# Editing an antibody Fv against 8-oxo-dGTP diphosphatase

The target is 8-oxo-dGTP diphosphatase from Moraxellaceae, possibly a single domain: MSVISVVAAVIKHDDKYLCAQRKRSKFEYLSYKFEFPGGKVESNETHEQALHREILEELDAHIEIVSILKKIEHQYPDFKVHITFYRCSIYEKESIKKVEHNNLSWLTKQELHELDWAEADIPIIRLL

The starting binder is an antibody Fv: VH: QVQLQESGPGLVKPSQTLSLTCSFSGFPFNTLSVYVGWIRQPSGKGLEWLAYILVNDEKYYNPSLKSRLTISKDTSKNQVSLKITSVTAADTAVYFCARLHDGIILYWGQGTLVTVSS VL: DIQMTQSTSSLSASVGDRVTITCRASQRISYMLAWYQQKPGKAVKLLIYYIRRLFSGVPSRFSGSGSGTDYTLTISSLQQEDFATYFCQQGLGNTITFGQGTKLEIK

The site spans a helix carrying E48, Q49, H52, R53 and L56, strands carrying E64 to I68 and Y86, and loop residues including N44, E45, D60 and H62. Target residues have no prefix, while H: and L: mark the binder's heavy and light chains, each numbered sequentially. Every structure and binding effect here is computed, not measured.

## H:H101P

H:H101, in CDR-H3, hydrogen-bonds to E64. Is proline worth trying here?

Prediction: Probably not; binding is expected to fall.

Proline makes no lasting contact. L:Y50 gains contact with H52, but H:T31 loses E64 and H:L32 loses its backbone bond to I65. The cost may therefore extend to CDR-H1's hold on the strand.

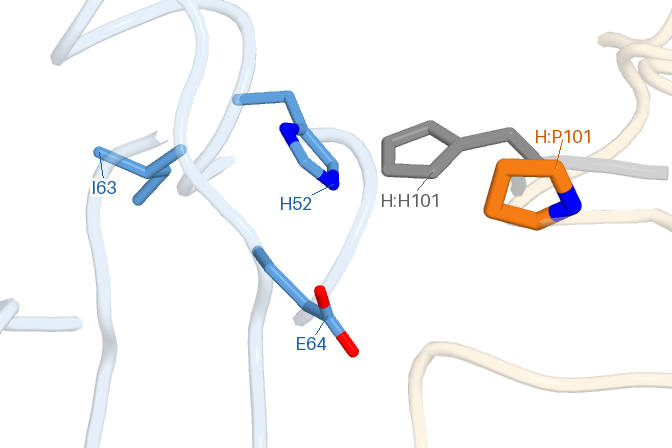
H:H101P near H52, I63 and E64, with the old side chain gray, the new one orange and target residues blue. The close-ups each come from a single predicted structure, whose polar contacts are dashed; the text counts only contacts that most of the models share.

## L:R53Y

L:R53, in CDR-L2, forms a salt bridge with D60 and rests against H62. Does tyrosine strengthen binding?

Prediction: Yes, modelled binding strengthens, and we keep the edit.

Tyrosine lies against L56 and H62 and hydrogen-bonds to D60. Covering this partly nonpolar patch with a ring seems to outweigh the lost charge pair.

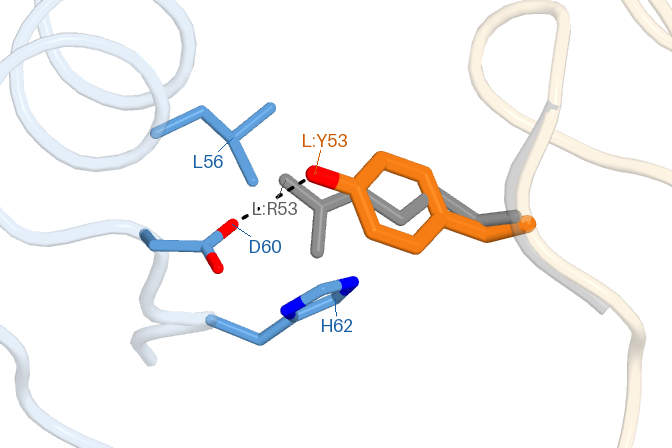
L:R53Y with L56, D60 and H62.

## H:H101N

We return to H:H101 and its hydrogen bond to E64. Does an asparagine mutant retain less affinity than the best design so far?

Prediction: Yes, it is expected to retain less.

Asparagine finds no stable partner. Polarity alone appears insufficient, perhaps because this smaller side chain cannot span the gap as a ring does.

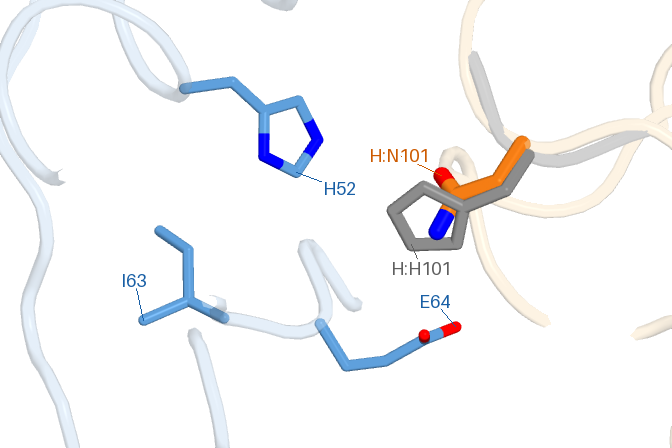
H:H101N with H52, I63 and E64.

## L:Y31K

L:Y31, in CDR-L1, lies across R53 and L56. After a change to lysine, does binding go down?

Prediction: Yes, computed binding goes down.

Lysine touches R53 and E57 but leaves L56. A flexible, positive side chain probably covers this helix face poorly, especially beside an arginine.

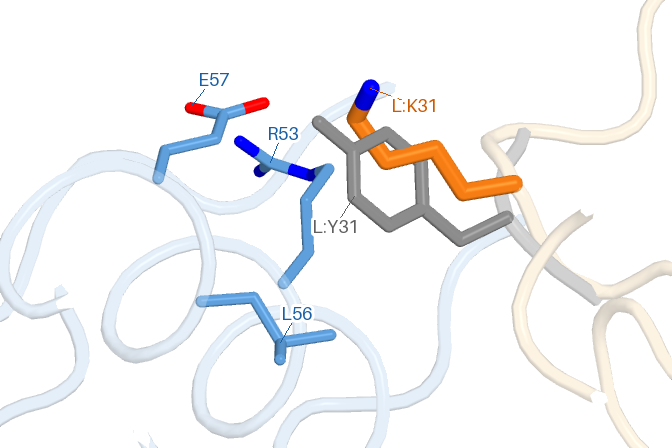
L:Y31K with R53, L56 and E57.

## L:M32L

L:M32, in CDR-L1, sits against Q49. Would leucine give the target a stronger partner?

Prediction: No, an equivalent one is expected, so methionine stays.

Leucine also meets Q49, suggesting that either hydrophobic side chain can fill this space.

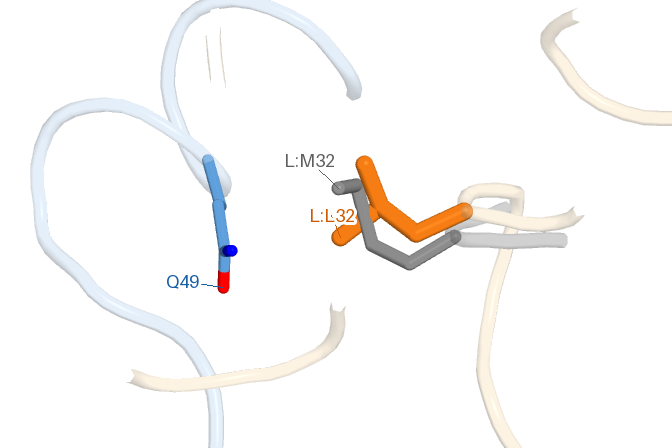
L:M32L beside Q49.

## H:L32F + L:Q27K

H:L32, in CDR-H1, pairs its backbone with I65 and V66 and nestles against S67 and Y86. L:Q27, in CDR-L1, only grazes N44. With phenylalanine and lysine respectively, should we expect improvement?

Prediction: No, expect a large decline.

The mutant cannot be placed reliably on the target, so its contacts are unknown. Phenylalanine might crowd the strand pairing, but we cannot separate the two edits.

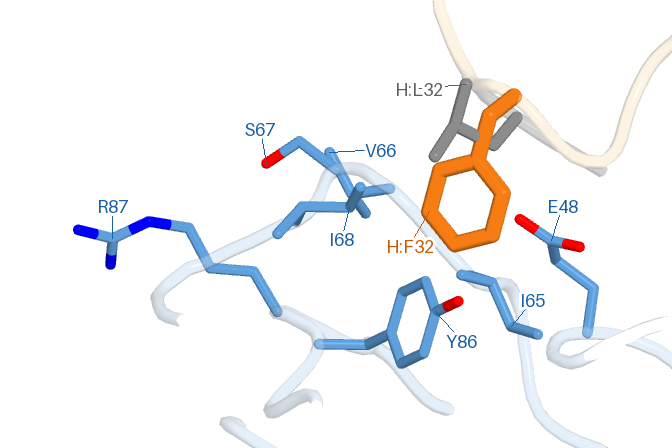
H:L32F laid onto the earlier design's pose, near I65, V66, S67 and Y86.

## H:H101F + H:D102N

In CDR-H3, H:H101 hydrogen-bonds to E64, while H:D102 both touches and hydrogen-bonds to H52. Are phenylalanine and asparagine worth putting in their places?

Prediction: Probably, yes. A gain in binding is predicted, and both edits carry forward.

Both hydrogen bonds disappear. H:F101 rests on H52, and H:N102 meets Q49 and H52. Aromatic packing may supply what proline and asparagine at H:101 could not, and removing a negative charge near E48 may help. Neither edit earns the credit alone.

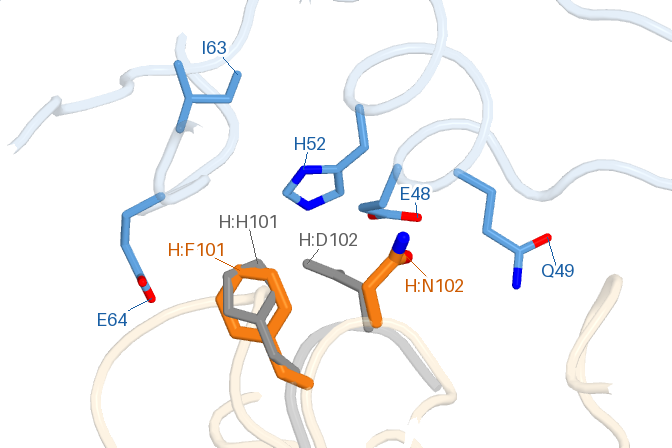
H:H101F + H:D102N with E48, Q49, H52 and E64.

## H:N102T

H:N102 now contacts Q49 and H52. Does threonine strengthen binding?

Prediction: No, modelled binding gets weaker.

Threonine keeps H52 but loses Q49. Its shorter, branched shape probably covers less of the helix.

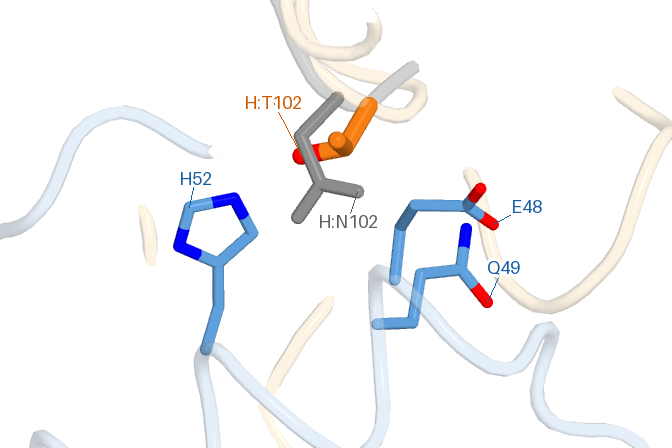
H:N102T with E48, Q49 and H52.

## L:S30D

L:S30, in CDR-L1, lightly brushes E45 and R53. Does the aspartate mutant hold less affinity than the best design so far?

Prediction: Yes, its predicted affinity is lower.

Aspartate forms a salt bridge with R53 but also sits near the negative E45. Repulsion, along with the cost of stripping water from a charge, plausibly outweighs the attraction.

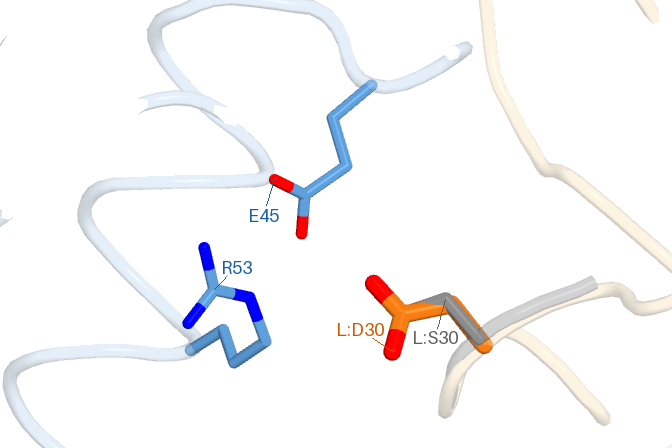
L:S30D with E45 and R53.

## H:V34Q

H:V34, in CDR-H1, scarcely reaches E64. Does binding drop when it becomes glutamine?

Prediction: No, it is predicted to rise instead, and we keep the edit.

Glutamine hydrogen-bonds to E64. Its extra length and amide tip apparently turn a marginal nonpolar contact into a useful polar one.

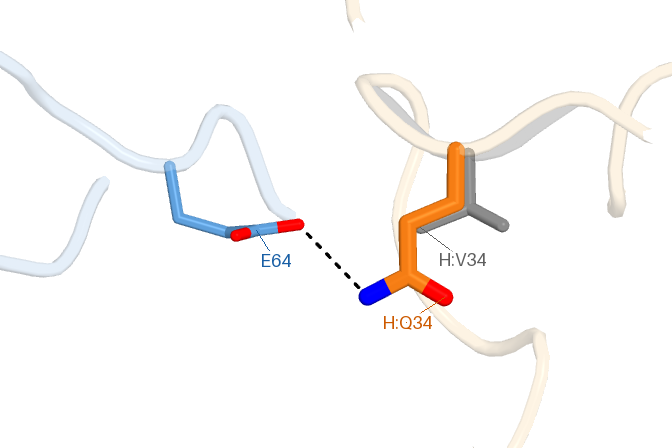
H:V34Q beside E64.

## L:G93H

L:G93, in CDR-L3, hydrogen-bonds to Q49 through its backbone. Would histidine make the binder a stronger partner?

Prediction: No, a weaker one is expected.

The backbone bond survives, while H:L32 loses its packing against V66. The local contacts do not explain the decline, though a side chain here might strain the loop or shift the binder.

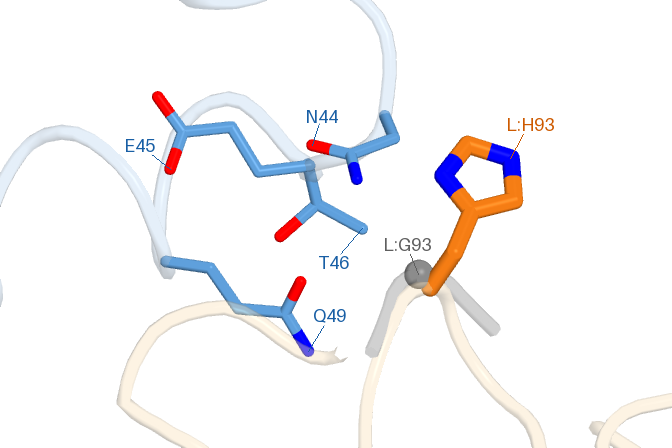
L:G93H with N44, E45, T46 and Q49.

## L:Y31G + L:Y53N

L:Y31 covers R53 and L56 and hydrogen-bonds to the backbone of Q49, while L:Y53 leans on H62. If we introduce glycine and asparagine respectively, should the binder improve?

Prediction: No, expect a steep decline.

Glycine makes no lasting contact, and asparagine only skims L56 and H62. H:L32 also loses packing against I65 and V66. Removing two rings probably strips away too much contact surface, though each edit's share is unknown.

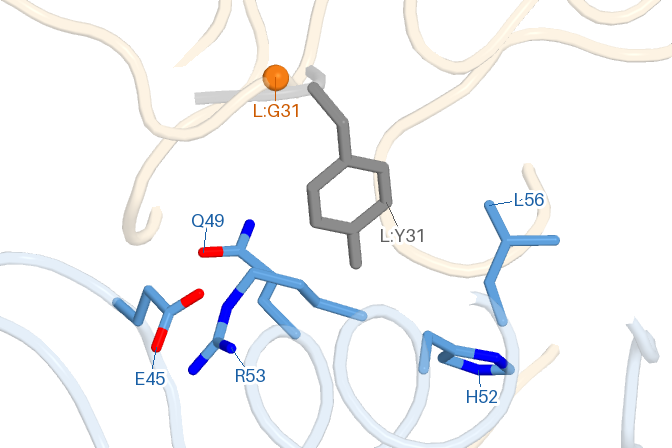
L:Y31G with Q49, R53 and L56.

## H:P28L

H:P28, in CDR-H1, has no consistent contact with the target. Is leucine worth a try?

Prediction: Not for binding; no real change is expected, and proline stays.

Leucine does not engage the target either, which probably explains the tolerance.

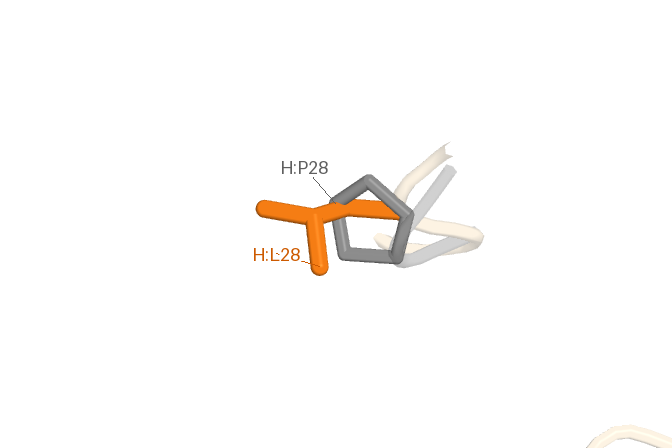
H:P28L, with no target residue near enough to draw.

## H:T31V + L:G93Q

H:T31, in CDR-H1, hydrogen-bonds to E64 and lies against E64 and V66. The backbone of L:G93 bonds to Q49. Do valine and glutamine, respectively, strengthen binding?

Prediction: No, computed binding becomes much weaker.

Valine preserves the packing but lacks the hydroxyl that bonds to E64, while glutamine keeps the backbone bond. H:S33 trades its hydrogen bond to H52 for one to E64 and gains packing against I65. Losing the hydroxyl and the glycine may both matter.

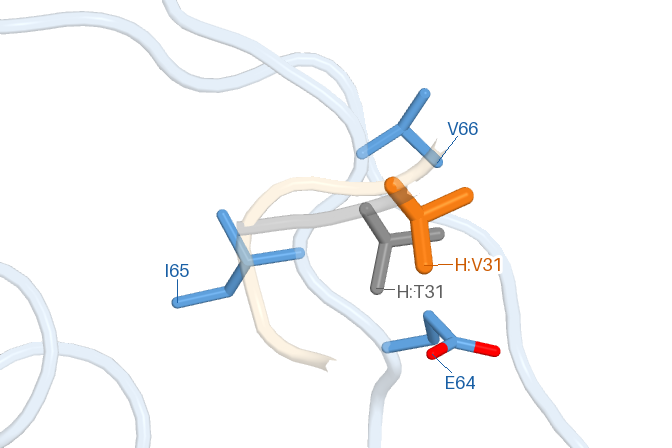
H:T31V with E64, I65 and V66.

## L:G91L

L:G91, in CDR-L3, makes another backbone hydrogen bond to Q49. Does the leucine mutant retain less affinity?

Prediction: Yes, it is expected to retain less.

The bond disappears, leaving only a glancing contact. L:M32 also loses Q49, and L:L92 loses E45. The added bulk likely pushes this loop away from the target.

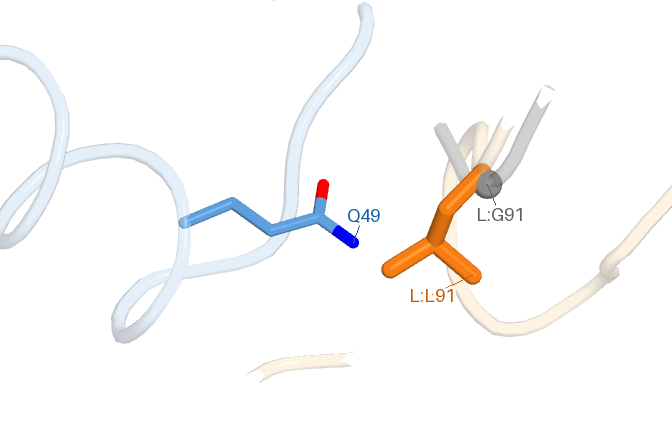
L:G91L beside Q49.

## H:L54K + L:M32L

H:L54, in CDR-H2, has no regular target partner, and L:M32 touches Q49. With lysine and leucine respectively, does binding go down?

Prediction: No, modelled binding stays level, and neither edit is kept.

Lysine forms a salt bridge with E48, and leucine maintains the Q49 contact. Since L:M32L alone is neutral in an earlier design, the bridge seems to add little, perhaps because water competes for both charges.

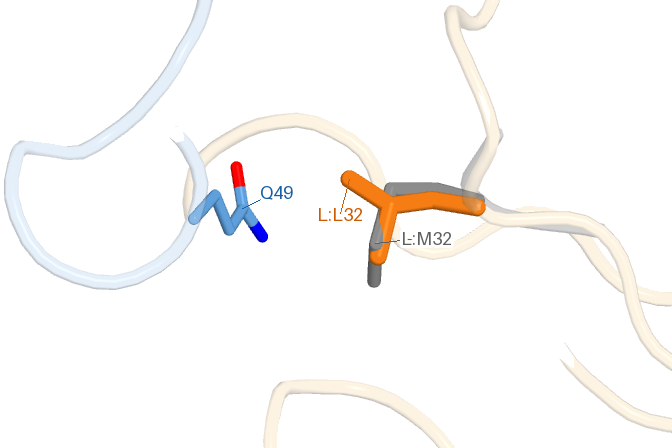
L:M32L from the paired mutant, beside Q49.

## H:G103N

H:G103, in CDR-H3, makes no sustained target contact. Does asparagine give the target a stronger partner?

Prediction: No, a comparable one is predicted, so glycine stays.

Asparagine just brushes Q49, apparently too lightly to matter.

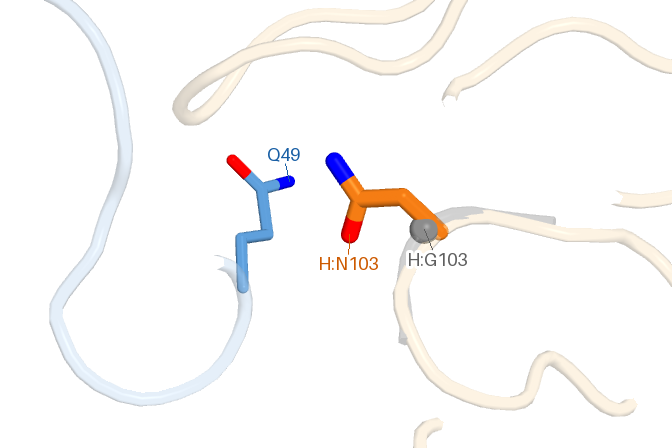
H:G103N beside Q49.

## The final design and what this target wants

The best design overall carries L:R53Y + H:H101F + H:D102N + H:V34Q: VH: QVQLQESGPGLVKPSQTLSLTCSFSGFPFNTLSQYVGWIRQPSGKGLEWLAYILVNDEKYYNPSLKSRLTISKDTSKNQVSLKITSVTAADTAVYFCARLFNGIILYWGQGTLVTVSS VL: DIQMTQSTSSLSASVGDRVTITCRASQRISYMLAWYQQKPGKAVKLLIYYIRYLFSGVPSRFSGSGSGTDYTLTISSLQQEDFATYFCQQGLGNTITFGQGTKLEIK

It is predicted to bind far better than the starting Fv, and its interface is modelled with confidence.

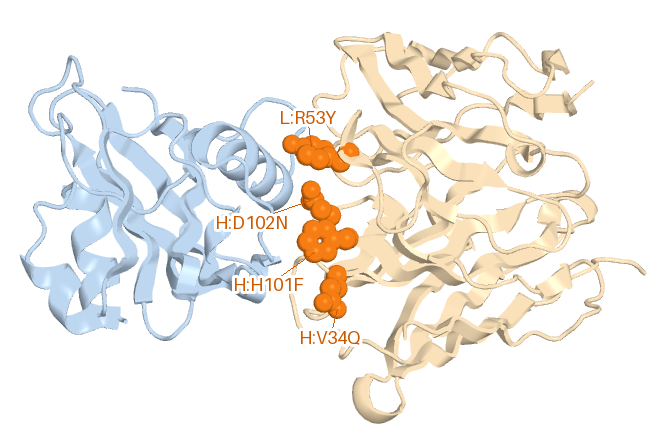
The final complex, with the target pale blue, the binder pale orange and side chains that differ from the start as orange spheres.

Along the target's strand, the predictions favor backbone pairing by H:L32 and H:S33, with leucine fitting against S67 and Y86. They also favor hydrogen-bond donors for E64, supplied by H:T31 and H:Q34.

Across the helix and adjoining loop, they favor aromatic rings: L:Y31 on R53 and L56, L:Y53 on H62, and H:F101, together with neutral H:N102, on H52. L:Y49 and L:Y50 add contacts to H62 and L56, though no mutant tests them. Around Q49, glycine is preferred at L:91 and L:93, whose backbones make the bonds, while L:32 accepts methionine or leucine.

The predictions argue against enlarging those glycines, replacing L:Y31, using proline or asparagine at H:101 or threonine at H:102, and placing an acid beside E45. Extra bulk at H:32 and loss of the H:T31 hydroxyl are suspect, on evidence from paired edits only. At this site, well-fitted rings and well-placed hydrogen bonds appear to count for more than added salt bridges.